The target was a PilZ domain-containing protein from Methylobacteriaceae.

Target sequence: MSSHAECRFDTTSAAGEAGLIAVDEHTSIGCWVRGISAQDVEITVLDTSVVPDVFMLTSSPLETVAVCRTLWRTDEVIGARYR

Starting minibinder: PEELFQERLQNVNELNLRRRLRELGEELGIPEEEVDRFLREHRGRPALIIAAHFWFFWLRWARENQ

Predicted structure:
Amino acid sequence: MSSHAECRFDTTSAAGEAGLIAVDEHTSIGCWVRGISAQDVEITVLDTSVVPDVFMLTSSPLETVAVCRTLWRTDEVIGARYR
Amino acid sequence: PEELFQERLQNVNELNLRRRLRELGEELGIPEEEVDRFLREHRGRPALIIAAHFWFFWLRWARENQ
């Protein structure tokens, strides 16, 4: 029960919530964000190769920005840790 | 500098965006007028989005001013 309250991203939906990743000074791409734990997220995008290892993630209801560091990636999913 | 970005951008909003980015820029060695130019280039965007793009502005600034 208590461990679920610490994640800043939705952990209850398999689809996650809509988000945006800044990938350069002016470009953002859309993504889906699902919380895995208090500091870990899974991010789904069309093409993970355009996302740098360290990136800035925003999500509409969160009112915050998260600095994320990539832990692993597939073609469409990034596992990342945020601070 | 990841920890600094997270600390300074925590709870950023439309009311505190300029102050937060000026403070962050000062800590990173970016002249205040460069931060102001960045803010003008992004005028009209949501504060959270502007803050997220500041990371890449800093990377470009650092590369060009080594």

All structures and binding effects described here were computed, and none was measured.

The first mutant, L48E+A52S, changed two residues in the binder's fourth helix: L48, which lay against target E63 and T64, and A52, which touched target M56. It ranked worse than the starting design and had no reliable pose. Making both side chains polar may have weakened their packing, though neither mutation was tested alone.

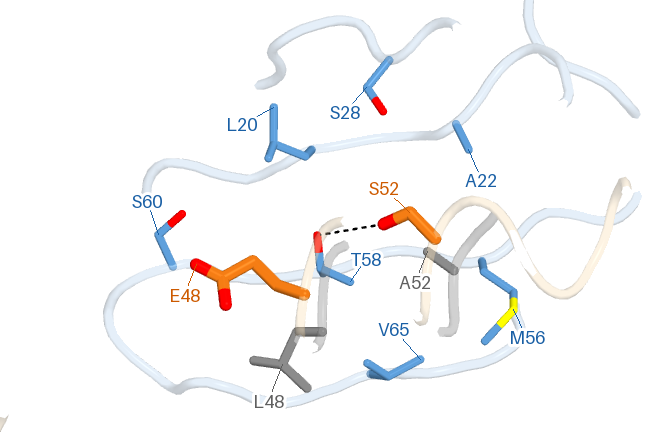
L48E+A52S near target L20, M56, T58 and V65, with old side chains in gray, new ones in orange and target residues in blue. Here and below, any dashes link polar atoms that lie close in one sampled model; the text goes by what most predictions agree on, which may be fewer bonds.

F56P, in the same helix, replaced a ring that covered target A22 through E25 and P52. The mutation was predicted to be deleterious. The binder could not be placed with confidence, perhaps because this particular design depended on the ring's broad contact.

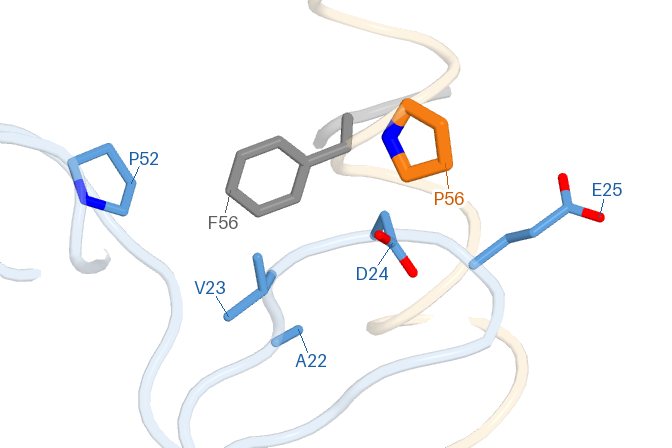
F56P beside target A22, D24, E25 and P52.

In the first helix, E2Y replaced a glutamate that rested on target V54 and V67 and formed a salt bridge with target R69. The result was a predicted loss. No dependable pose emerged, and tyrosine's inability to form that bridge was a plausible cause.

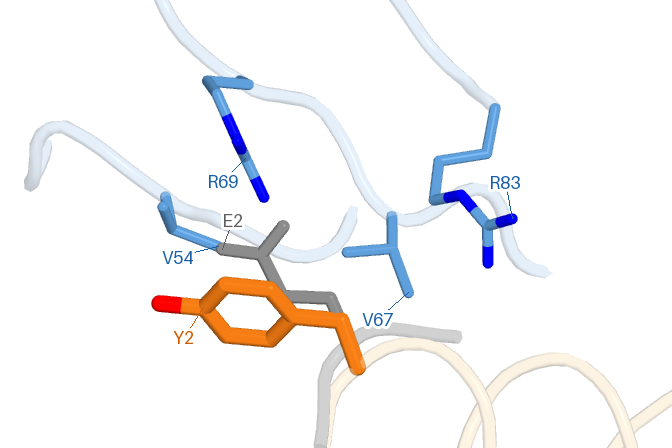
E2Y with target V54, V67 and R69.

F56K put lysine in place of the ring over target A22 through E25 and P52. It ranked below the starting design. The binder found no convincing position, which suggested that the nearby target acids, D24 and E25, were not enough to make a flexible, positive side chain useful here.

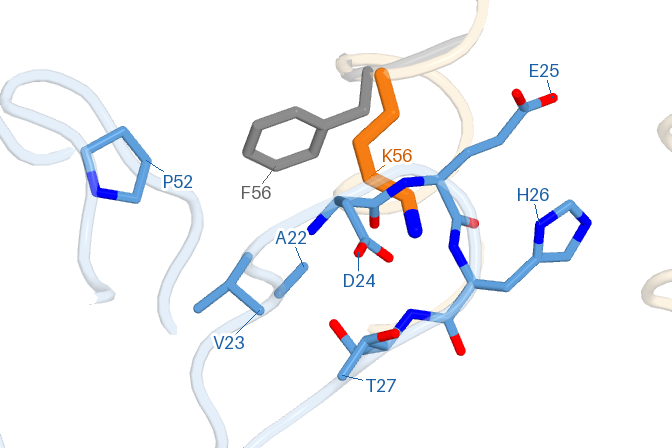
F56K, laid onto the earlier design's pose, near target A22, D24, E25 and P52.

Back in the first helix, E3Y changed a glutamate that lay along target R83 and paired with its charge. This mutant was inferior by the score. Its placement was uncertain, but an aromatic ring was apparently a poor substitute for an acid facing arginine.

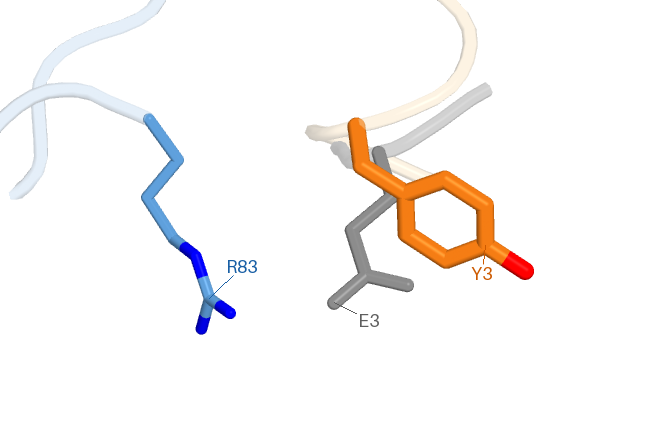
E3Y beside target R83.

Q6N+F56M altered both helices. Binder Q6 had hydrogen-bonded to the backbone of target V65 and V67 and leaned on R83, while binder F56 covered the patch around target A22. The pair was predicted to be beneficial and became the incumbent, the design on which further mutations were made. N6 kept the bond to target V67, lay against A66 and V67, and bonded through its own backbone to target R8. Binder M56 covered just target A22 through D24. Elsewhere, binder F5 gained contact with target M56 and V67, and binder L9 with target M56, while binder H53 lost its hydrogen bond to target S28. The shorter asparagine may have let the first helix settle closer, but this comparison could not separate the two mutations.

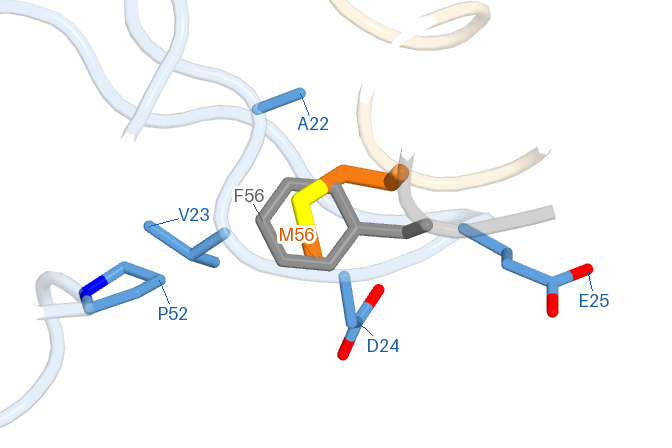
F56M with target A22, V23, D24, E25 and P52.

M56P then replaced the new methionine, which touched target A22, V23 and D24. The predicted gain was large, and this mutant became the incumbent. Proline sat against target A22, D24 and E25, where its compact, rigid ring may have suited the turn in the target chain. The design differed from the earlier F56P mutant only in carrying N6, so proline's value appeared to depend on that asparagine.

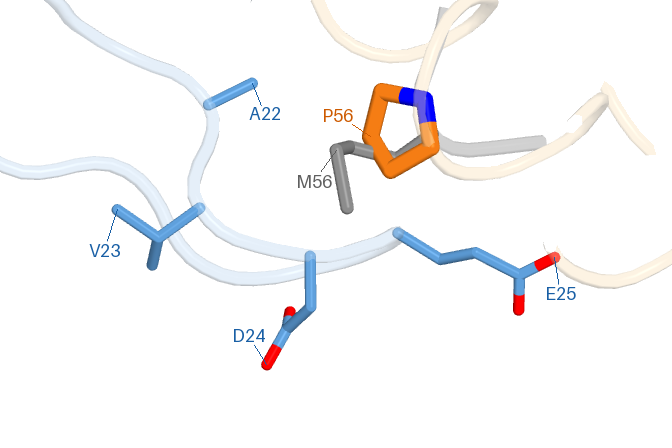
M56P beside target A22, V23, D24 and E25.

In the third helix, E41N removed the charge from a residue that only grazed target H26. It was predicted to be neutral and was not kept. Asparagine made no lasting contact with the target, although binder H53 regained its bond to target S28. Position 41 seemed peripheral.

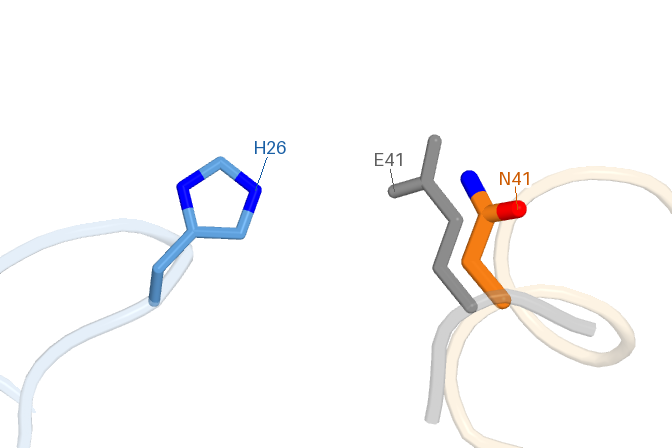
E41N near target H26.

A52D introduced an acid where the binder's small alanine met target M56. The mutant ranked far worse than the incumbent. It had no trustworthy pose, probably because a carboxylate pays heavily for shedding water against a largely nonpolar surface.

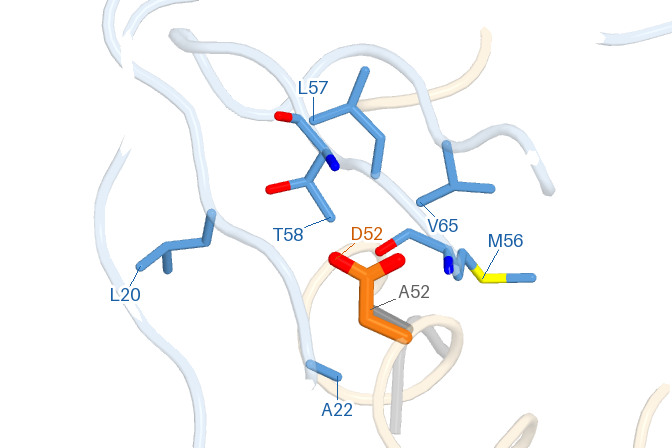
A52D, laid onto the earlier design's pose, among target L20, A22, M56 and V65.

N6E+E41D changed the asparagine that contacted target R8, A66, V67 and R83, along with the glutamate at the edge of target H26. A large predicted loss followed. E6 formed a salt bridge with target R8 and kept the bond to V67, but binder E2 lost its bridge to target R69, and binder A52 and W55 lost contact with target M56 and F55, respectively. D41 sat near the like charge of target E25. Either mutation could have been responsible, and the new salt bridge evidently did not compensate.

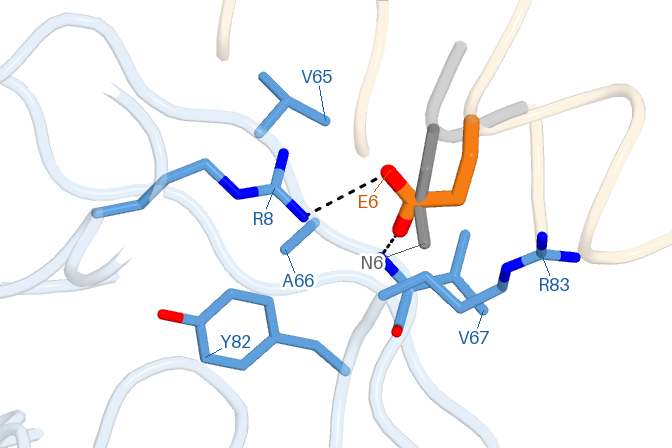
N6E with target R8, A66, V67 and R83.

R60K, in the fourth helix, exchanged an arginine that lay against target E25 and formed a salt bridge with it. The ranking was essentially unchanged, so arginine stayed. Lysine only brushed E25, while binder W55 gained a hydrogen bond to the backbone of target V54. Either the bridge contributed little or the new bond offset its loss.

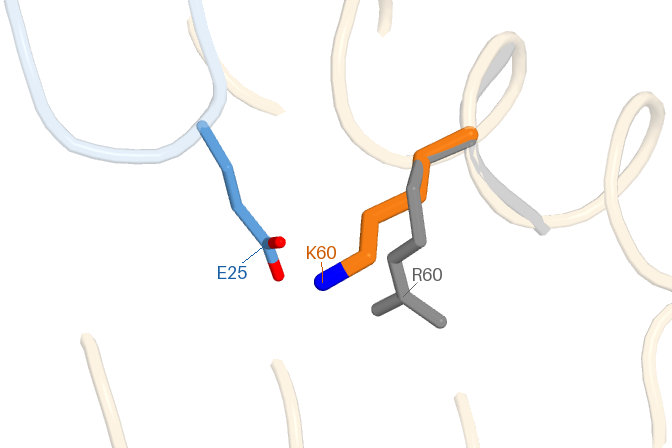
R60K beside target E25.

A52I placed a larger, branched hydrocarbon at the alanine touching target M56. This mutant was superior by the score and took over as the incumbent. Isoleucine reached target L20, A22, M56, L57, T58 and V65, although binder L48 left target T64 and binder W55 left target F55. It probably filled a nonpolar hollow that alanine had left partly empty, a reading that also fit the aspartate result.

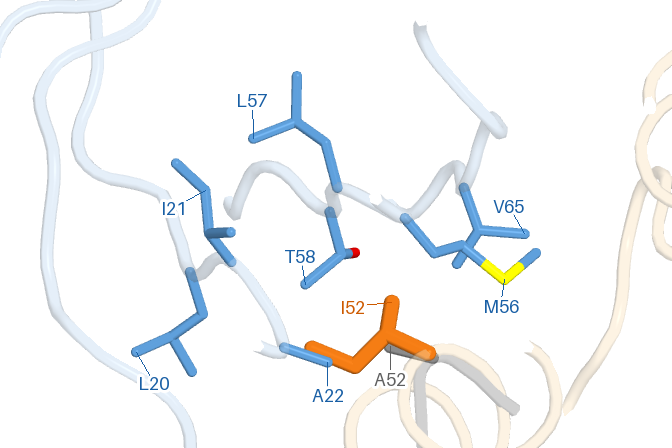
A52I among target L20, A22, M56, L57, T58 and V65.

F5L swapped out the first helix's phenylalanine, which rested on target M56 and V67. The mutation was predicted to be strongly deleterious. No reliable complex was modelled, hinting that hydrophobicity alone was insufficient without the ring's reach and flat face.

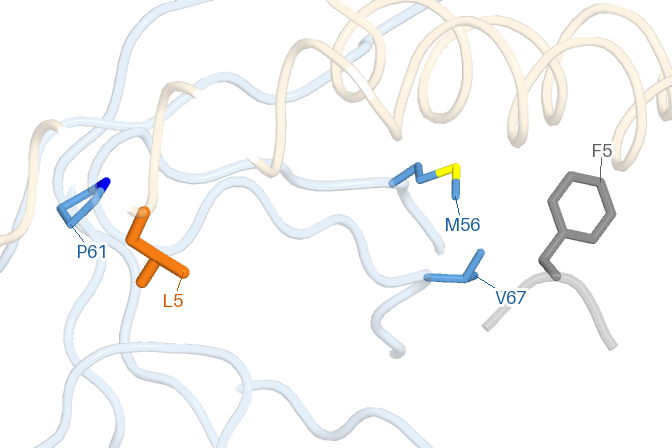
F5L, laid onto the earlier design's pose, near target M56, P61 and V67.

P56H replaced the proline lying against target A22, D24 and E25. It ranked far below the incumbent. Histidine kept those neighbors and added hydrogen bonds to the backbone of D24 and E25. Across the interface, however, binder E3 and N6 lost their packing against target R83, and N6 left target A66 while gaining a bond to target Y82. The larger ring may have nudged the first helix out of its preferred seat.

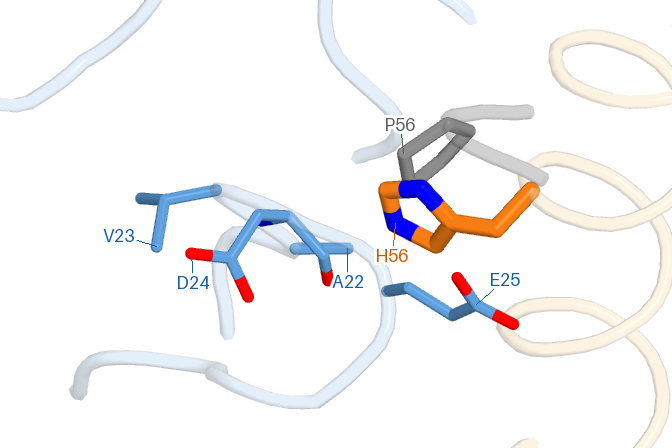
P56H with target A22, V23, D24 and E25.

W55V shrank the neighboring tryptophan, which spanned target V54, M56 and V67. The predicted loss was large. The binder's position became uncertain, presumably because valine was too small to cover the same nonpolar surface.

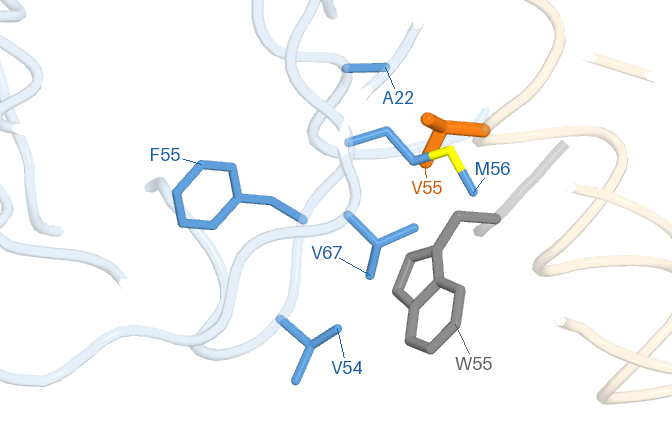
W55V near target V54, F55, M56 and V67.

N6Q restored the original glutamine in place of the asparagine bonded to target R8 and V67. The mutant was far inferior by the score and lacked a credible pose. This isolated position 6 and echoed the early F56P result: with proline at binder position 56, one extra methylene seemed enough to spoil the fit against the target strand.

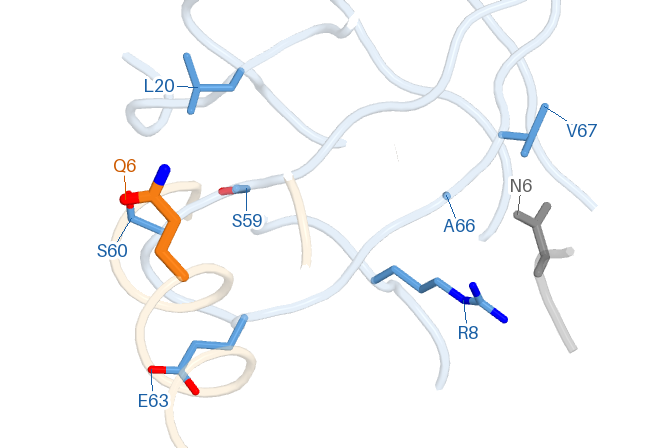
N6Q, laid onto the earlier design's pose, with target R8, A66 and V67.

In the loop after the first helix, Q10D replaced a glutamine that made only glancing contact with target R8. It ranked far worse. No well-defined pose was found, and so slight an original contact did not explain the result.

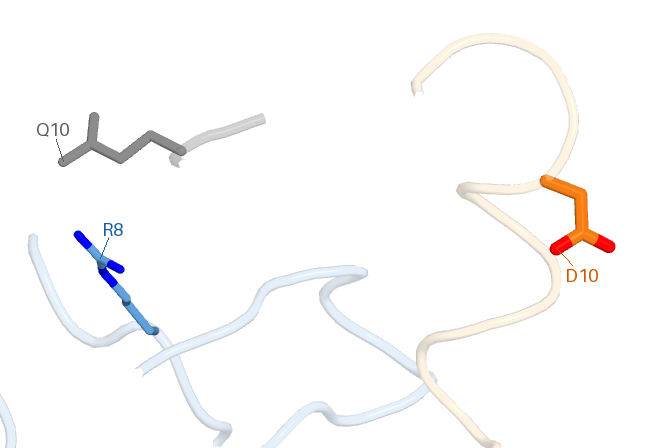
Q10D, laid onto the earlier design's pose, near target R8.

E2Y was tried again on the incumbent, where the glutamate still touched target V54 and V67 and paired with R69. This time it was predicted to be severely deleterious. Tyrosine retained only V67, and binder E3, F5 and N6 lost contact with target R83, M56 and A66, respectively. The glutamate may therefore have helped hold the whole first helix in place.

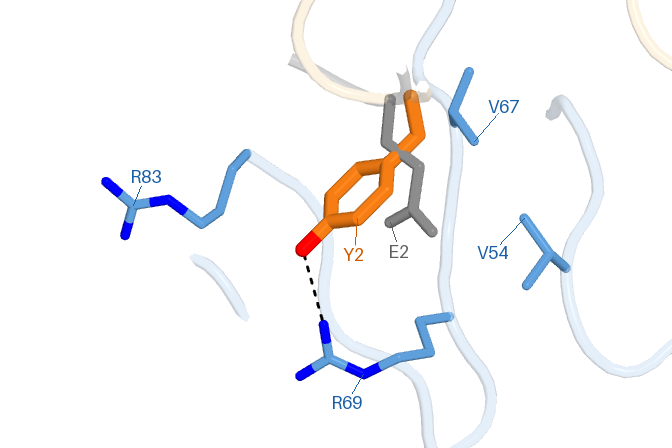
E2Y beside target V54, V67, R69 and R83.

V12I+F57N changed a loop valine that skimmed target V65 and a fourth-helix phenylalanine that hardly reached target E25. Together they brought a large predicted loss. I12 met target E63, N57 had no stable partner on the target, and the binder shifted its pose. Neither mutation was isolated, and the faint original contacts did not account for the shift.

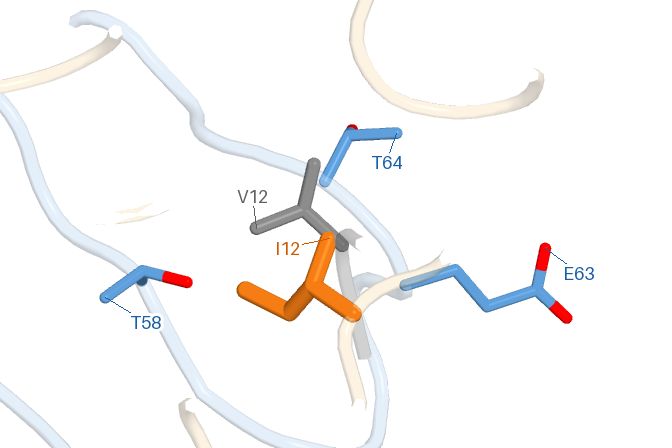
V12I near target T58, E63 and T64, with the old binder laid onto the new pose.

The best design carried Q6N+A52I+F56P. It ranked far better than the starting design, and its interface was predicted with confidence.

Final minibinder: PEELFNERLQNVNELNLRRRLRELGEELGIPEEEVDRFLREHRGRPALIIAIHFWPFWLRWARENQ

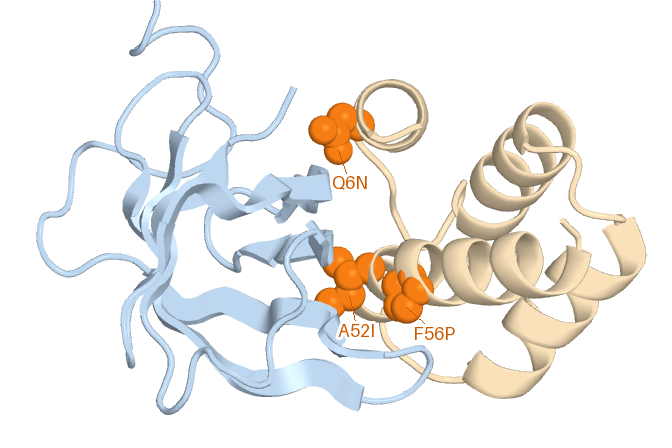
The final complex, with the target in pale blue, the binder in pale orange and the side chains that differ from the start as orange spheres.

The predictions favored a binder that covered the nonpolar surface around target M56 with two helices. That called for large aromatic side chains at binder F5 and W55 and a branched hydrophobic one at I52. Binder L9, L48, I49 and H53 added surrounding contacts, though none was tested alone. In the first helix, the preferred residues were glutamates at positions 2 and 3, facing target R69 and R83, and a short amide, N6, bonded to the backbone of target V67. With that asparagine present, proline ranked best among the residues tried at binder position 56.

The predictions disfavored a charge at binder position 52, smaller side chains at 5 and 55, tyrosine at 2 or 3, glutamine at 6 alongside P56, lysine or histidine at 56, and aspartate at 10. E41N and R60K were tolerated. Overall, a close nonpolar fit and a well-seated first helix seemed to count for more in predicted binding than extra hydrogen bonds or salt bridges.